Antibody Fv variants against a putative ribosomal subunit interface protein

The target was a putative ribosomal subunit interface protein from Oxalobacter.

Target sequence: MAPTIITKGIKAGEAIQEYIQERMDTMLSHTQNSIDYIMIRLSDTNRIKSGFKKRCLIQLSLPGMSPIVVTEFAADMKSAFDSATRRASRLLNKTLSKAKEISHTTMPLYINRPILDLN

Starting Fv, numbered sequentially along each chain: VH: EVQLVQSGAEVKKPGASVKVSCKASGYTFTYSAIHWVRQAPGQGLEWIGGIFLRSLRAKYRQKFQGRVTMTADTSTSTVYMELSSLRSEDTAVYYCARRYFPFISSSFINTLDVWGQGTLVTVSS VL: DVQVTQSPSSLSASVGDRVTITCRSSQSLEDPNSFIYLSWYLHKPGKAPQLLIYEASDRASGVPDRFSGSGSGTDFTLTISSLQPEDFATYYCMQDVNDPFTFGQGTKVEIK

This is the structural model for those sequences.
Amino acid sequence: MAPTIITKGIKAGEAIQEYIQERMDTMLSHTQNSIDYIMIRLSDTNRIKSGFKKRCLIQLSLPGMSPIVVTEFAADMKSAFDSATRRASRLLNKTLSKAKEISHTTMPLYINRPILDLN
Amino acid sequence: EVQLVQSGAEVKKPGASVKVSCKASGYTFTYSAIHWVRQAPGQGLEWIGGIFLRSLRAKYRQKFQGRVTMTADTSTSTVYMELSSLRSEDTAVYYCARRYFPFISSSFINTLDVWGQGTLVTVSS
Amino acid sequence: DVQVTQSPSSLSASVGDRVTITCRSSQSLEDPNSFIYLSWYLHKPGKAPQLLIYEASDRASGVPDRFSGSGSGTDFTLTISSLQPEDFATYYCMQDVNDPFTFGQGTKVEIK
Repeated sequence: MAPTIITKGIKAGEAIQEYIQERMDTMLSHTQNSIDYIMIRLSDTNRIKSGFKKRCLIQLSLPGMSPIVVTEFAADMKSAFDSATRRASRLLNKTLSKAKEISHTTMPLYINRPILDLN
Repeated sequence: EVQLVQSGAEVKKPGASVKVSCKASGYTFTYSAIHWVRQAPGQGLEWIGGIFLRSLRAKYRQKFQGRVTMTADTSTSTVYMELSSLRSEDTAVYYCARRYFPFISSSFINTLDVWGQGTLVTVSS
Repeated sequence: DVQVTQSPSSLSASVGDRVTITCRSSQSLEDPNSFIYLSWYLHKPGKAPQLLIYEASDRASGVPDRFSGSGSGTDFTLTISSLQPEDFATYYCMQDVNDPFTFGQGTKVEIK
């Protein structure tokens, strides 16, 4: 599933675009029917927050559910994106596991993942 | 030249159904959602629902749930809205409108940016 | 449902006037980590609605500089700095923070 990449104050070259696509494909390899769209906002902030001026926001739009929105900061864009992707993946898996438990599915995946592991 | 071109005006009797088409061109159709909005005479704009073209999943405003169906034909880049059990208060101009999700953008427009010309549906006995 | 209310419902103005239209939402349209889900449209009879402003303040492509948007949270404003003959129309704000998407009741701007 191709994300929408939104840039503000930065230029996202082909290498980072390809990396983002590869990581999104990996994250969604078993769950893409559960996602309506993906937005990734990349920005360069002039605010120095412990030297972390690169910002990555990932929004996952889920059918019939509140969207998953994560924001991470780092010194470089790949690190900010990697951190945001890990958080988004954890929240997605918890959300989908909770939905399966409520629906009484035959596949109780992630039943041992704590819901309170939300950042 | 992004365009949404709608089918022509319709005249229907109460209790009938109408199916309005919206043909998209000038962009990647599956990178979008198409929403439908209507305006009855002397009234404001009213959102009916929308369809995401990657998932083909539709969402409807509750008051239309059970009477409206939105479908798409990706091979012709066309969306359809069918409204059944028509009443006189369904007389309106019906617009399709696009929400676009490009692969990359520095000026992303996160709302309904391009609209069709409108289709008048008249429900009269 | 999220409701948006416009003020005024109508106004009369002359070419060259400064016009201000307000839109108030029943809940915040601002996600501090994402977007501001408020847009403004211009609508003339027999024509499609035209996007003017998105994210409360960003001007759509081809929209003249005399149109500006401002506000945050629940309170938003559309300003036309110097009204032109083609600006006599009905203006709508719209929220799309939550389904259903909702429009203000409209503000009709008429020639004085």

Every structure and effect reported here came from computational prediction of the complex, not from measurement.

1. The variant with heavy-chain F103W and light-chain S34E was predicted to bind more avidly than the starting design. W103 kept the phenylalanine's packing on target P3, I5 and Q17 and its backbone pairing with I5, while also reaching A2 and Q21 and hydrogen-bonding to Q17. E34 exchanged a backbone hydrogen bond to target R41 for a salt bridge with R55. The pose shifted, and light-chain N33 met target L57. Either mutation could have supplied the gain, and the pair became the working design.

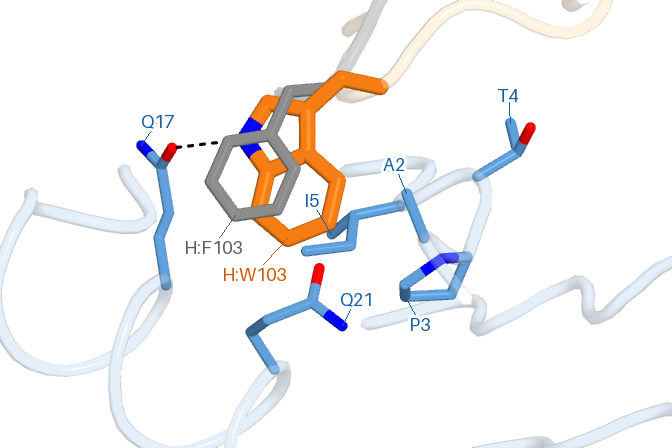
Heavy-chain F103W beside target A2, P3, I5, Q17 and Q21, with the old side chain gray, the new one orange and target residues blue. Here and below, any dashes link polar atoms that lie close in one sampled model; the text follows the consensus of the predictions, so the two can differ.

2. Light-chain N33K made for a worse predicted binder than the working design and was dropped. The asparagine had rested against target L57 and V69 and hydrogen-bonded to Q59, whereas lysine only grazed R55 and L57. Heavy-chain F108 also lost contact with target T4. A short, neutral amide probably suited this spot better than a long cation near an arginine.

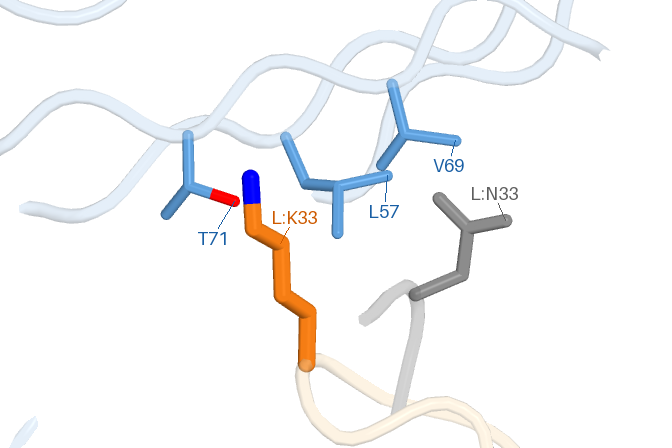
Light-chain N33K near target L57, V69 and T71, with the old binder laid onto the new pose.

3. Heavy-chain R99F was compared with the working design, and its predicted binding was judged far worse. The arginine, in CDR-H3, had lain against L118 and N119 at the target's C-terminus. The variant could not be placed reliably, so its contacts offered no explanation, though a rigid ring may have been a poor substitute for a flexible, charged side chain.

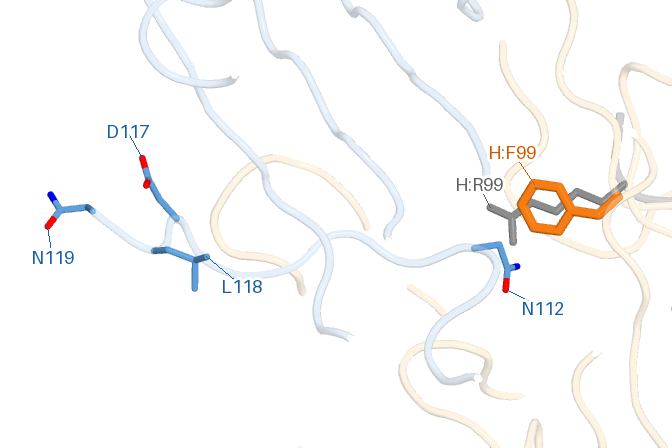
Heavy-chain R99F with target N112, D117, L118 and N119.

4. The design carrying heavy-chain P102S and light-chain F35Y was expected to show much weaker binding than the working design. P102 had held target T4 through packing and a backbone hydrogen bond, and F35 had covered target I6, M39 and R41. No dependable pose emerged. Serine may have loosened CDR-H3, or the tyrosine hydroxyl may have crowded a largely nonpolar patch, but neither was tested alone.

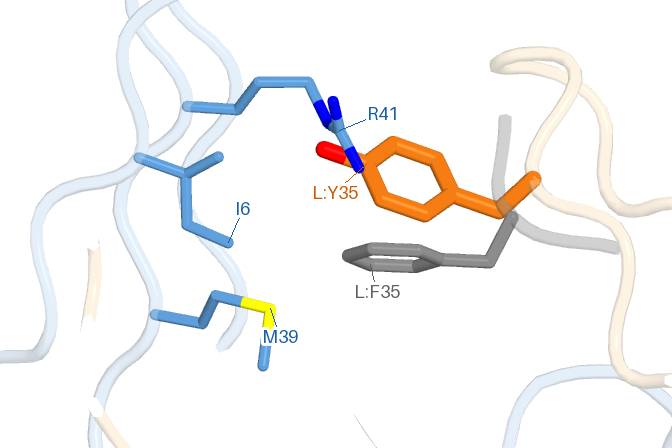
Light-chain F35Y beside target I6, M39 and R41, with the variant laid onto the earlier design's pose.

5. Heavy-chain R99Q and F108Q together gave a far poorer predicted binder than the working design. R99 had touched target L118 and N119, while F108 had sat on the strand residues T4, I6 and M39. Where the glutamines would lie was uncertain. Losing aromatic cover was a plausible cost, but so was losing the arginine, as design 3 suggested.

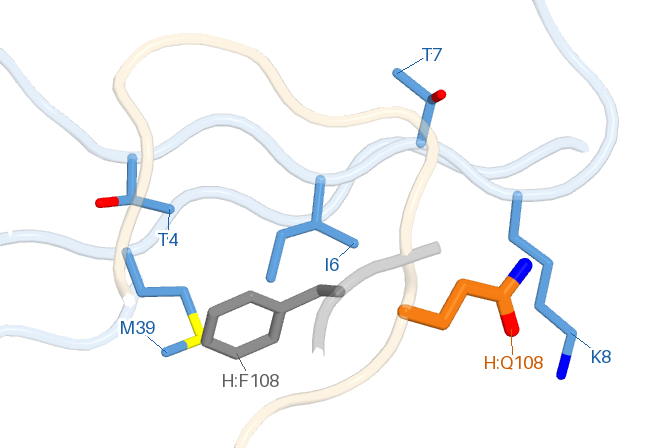
Heavy-chain F108Q with target T4, I6, T7, K8 and M39.

6. With heavy-chain Y31W and R57H, the modelled complex was more stable, and both mutations joined the working design. In CDR-H1, W31 merely brushed target A2, as the tyrosine had. In CDR-H2, H57 stayed against target P63 but gave up the arginine's salt bridge with D36. These contacts did not explain the gain, although they suggested that the salt bridge was dispensable.

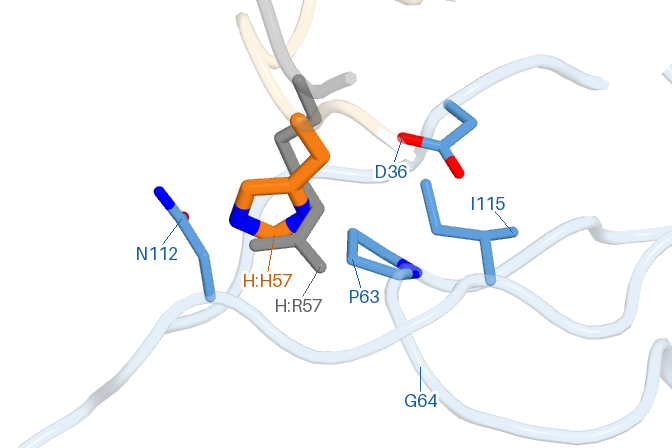
Heavy-chain R57H near target D36, P63 and G64.

7. The light-chain D31G variant was predicted to bind more tightly than the working design and replaced it. Neither residue at this CDR-L1 position made a lasting contact with the target. The pose shifted, and heavy-chain F101 came away from target M39. The benefit was presumably indirect, perhaps from removing a charge or freeing the loop that carried light-chain N33, E34 and F35.

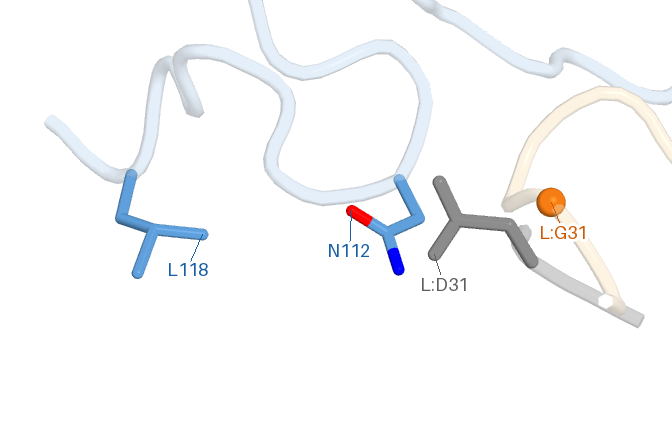
Light-chain D31G with target N112 and L118.

8. Against the target, heavy-chain R99Q with light-chain V97K made for a much worse predicted binder. In the working design, R99 now hydrogen-bonded to target Y37, but glutamine found no consistent partner. K97 in CDR-L3 skimmed target I115, where valine had made no stable contact. The pose moved, and heavy-chain W103 lost its hydrogen bond to target Q17. The result again fit a need for R99, though the lysine may have shared the blame.

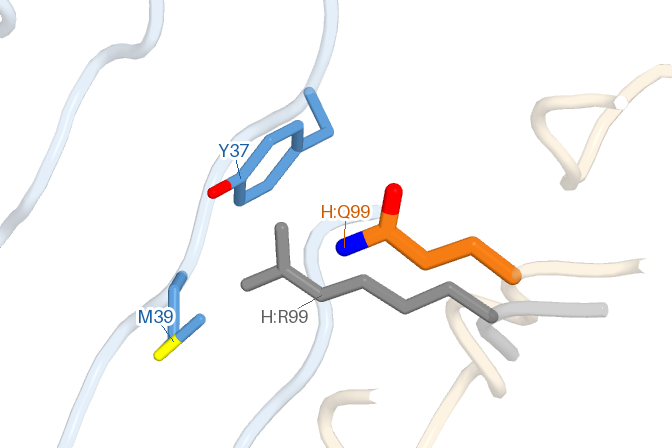
Heavy-chain R99Q beside target Y37 and M39.

9. Set against the working design, heavy-chain F52M with light-chain D96Y had far worse computed binding. F52 had packed against target D36 and Y37, whereas methionine met L118 in a shifted pose. Y96 lightly touched target L116 and N119, replacing an aspartate with no regular partner. Light-chain P32 reached target I115, and light-chain E55 formed salt bridges with target K8 and R41. However, heavy-chain S55 and H57 left target D36 and P63, and heavy-chain W103 lost its bond to target Q17. The new light-chain contacts apparently could not offset those losses.

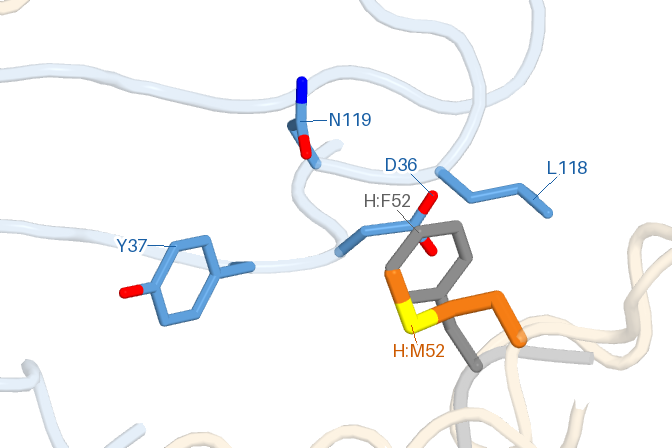
Heavy-chain F52M with target D36, Y37, L118 and N119.

10. Heavy-chain W31I with light-chain P32V was expected to give weaker binding than the working design. W31 had by then settled onto target A2, a contact that isoleucine did not maintain. V32 packed against target V69, whereas proline had only grazed L57 and V69. Loss of the large ring or of proline's rigidity may have outweighed that closer fit.

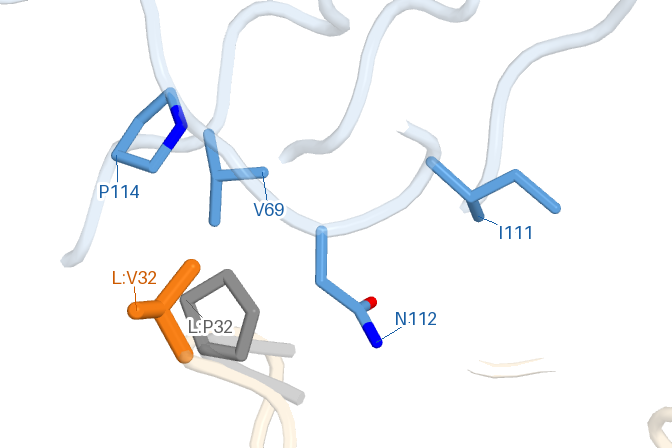
Light-chain P32V near target V69, I111, N112 and P114.

11. Heavy-chain R54N, in CDR-H2, yielded a poorer predicted binder than the working design. Asparagine kept the arginine's contact with target M1 and added a hydrogen bond to the backbone of I35. The pose shifted, however, and heavy-chain S55 lost its packing on target D36, which may have cost more than the new bond returned.

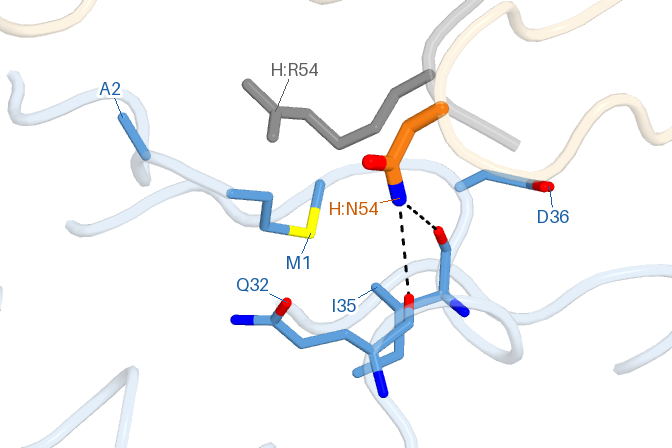
Heavy-chain R54N with target M1, A2, Q32, I35 and D36.

12. With heavy-chain R54Y, the complex was predicted to be less stable than that of the working design. Tyrosine lay against target M1 just as arginine had, so the contacts left the decline unexplained. Since both neutral replacements fell short, arginine's charge or flexible reach may have mattered.

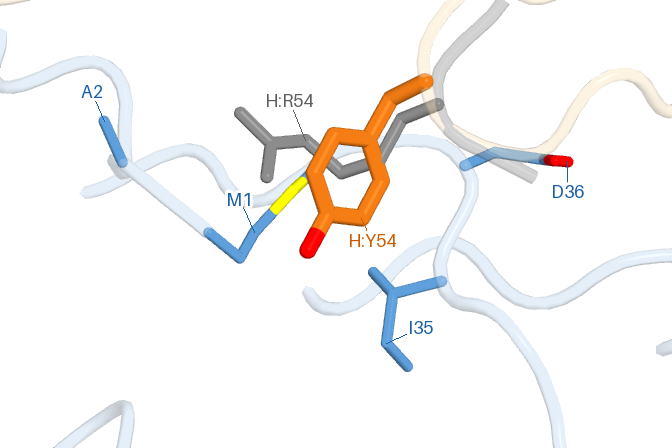
Heavy-chain R54Y with target M1, A2, I35 and D36.

13. The variant with light-chain N98S and D99I was predicted to bind about as well as the working design, which was retained. Neither original CDR-L3 residue had engaged the target steadily, while S98 met target I115 and I99 met D117. Heavy-chain F101 reached target N119, and light-chain N33 gained a backbone hydrogen bond to target R41, but heavy-chain S55 lost its packing on target D36. The added contacts, mostly with the target's tail, brought no net benefit.

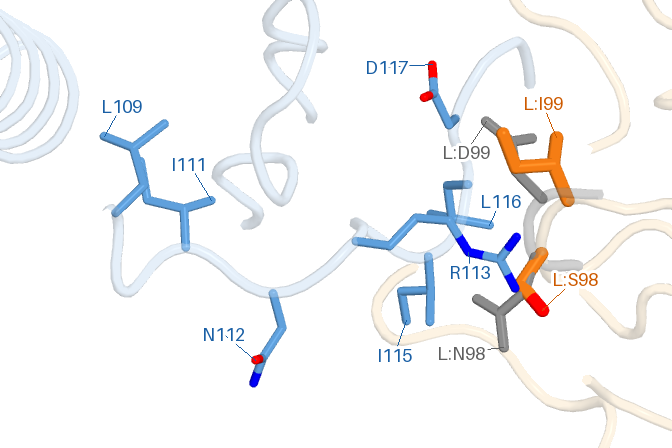
Light-chain N98S and D99I near target R113, I115, L116 and D117.

14. Light-chain F35H and D96R made for a far worse predicted binder than the working design. Histidine kept target M39 and hydrogen-bonded to R41, but lost the phenylalanine's packing on I6 and R41. R96, unlike the unengaged aspartate, hydrogen-bonded to target N119, and light-chain N33 gained contact with target M39. The polar bonds may have been poor compensation for the nonpolar cover, although the charge reversal at position 96 could also have been responsible.

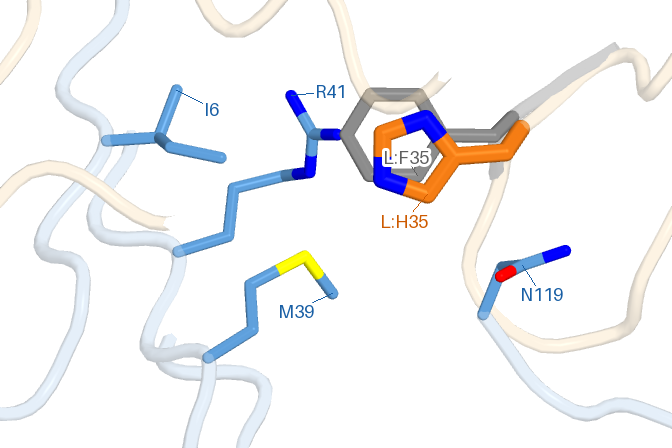
Light-chain F35H beside target I6, M39, R41 and N119.

Design 7 ranked best overall, carrying heavy-chain Y31W, R57H and F103W with light-chain D31G and S34E. Its predicted binding was far better than that of the starting design, and its interface was modelled with moderate confidence.

Its sequence: VH: EVQLVQSGAEVKKPGASVKVSCKASGYTFTWSAIHWVRQAPGQGLEWIGGIFLRSLHAKYRQKFQGRVTMTADTSTSTVYMELSSLRSEDTAVYYCARRYFPWISSSFINTLDVWGQGTLVTVSS VL: DVQVTQSPSSLSASVGDRVTITCRSSQSLEGPNEFIYLSWYLHKPGKAPQLLIYEASDRASGVPDRFSGSGSGTDFTLTISSLQPEDFATYYCMQDVNDPFTFGQGTKVEIK

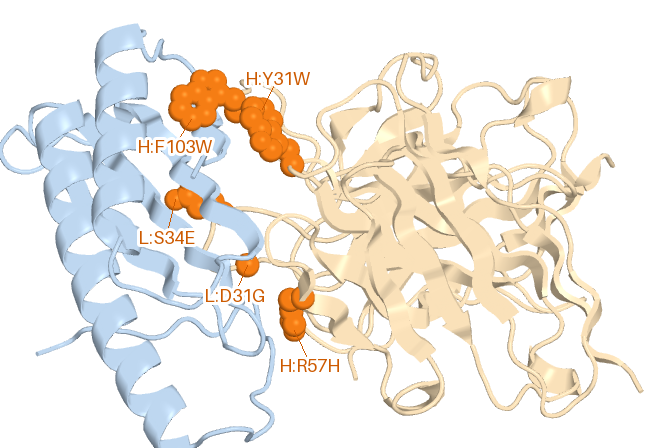
The whole final complex, with the target pale blue, the binder pale orange and side chains that differ from the start as orange spheres.

The predictions favored a CDR-H3 running along the target's N-terminal strand, with the backbones of heavy-chain F101, P102, W103 and S105 bonding to target T4, I5 and T7. Aromatic side chains supplied much of the packing: heavy-chain W103 between that strand and the helix at target Q17 and Q21, heavy-chain F108 and light-chain F35 over target I6 and M39, heavy-chain F52 on target D36 and Y37, and heavy-chain W31 on target A2. The evidence for each of these rings came from paired mutations.

Around that core, the predictions preferred arginine at heavy-chain 54 and 99, glycine at light-chain 31, and a small amide at light-chain 33 facing target Q59, each supported by single mutations. The best design also placed acidic light-chain E34 against target R41 and R55, and heavy-chain S55 and H57 against target D36 and P63. The predictions argued against making the core rings more polar, putting lysine at light-chain 33, or trading central contacts for new ones on the target's C-terminal tail.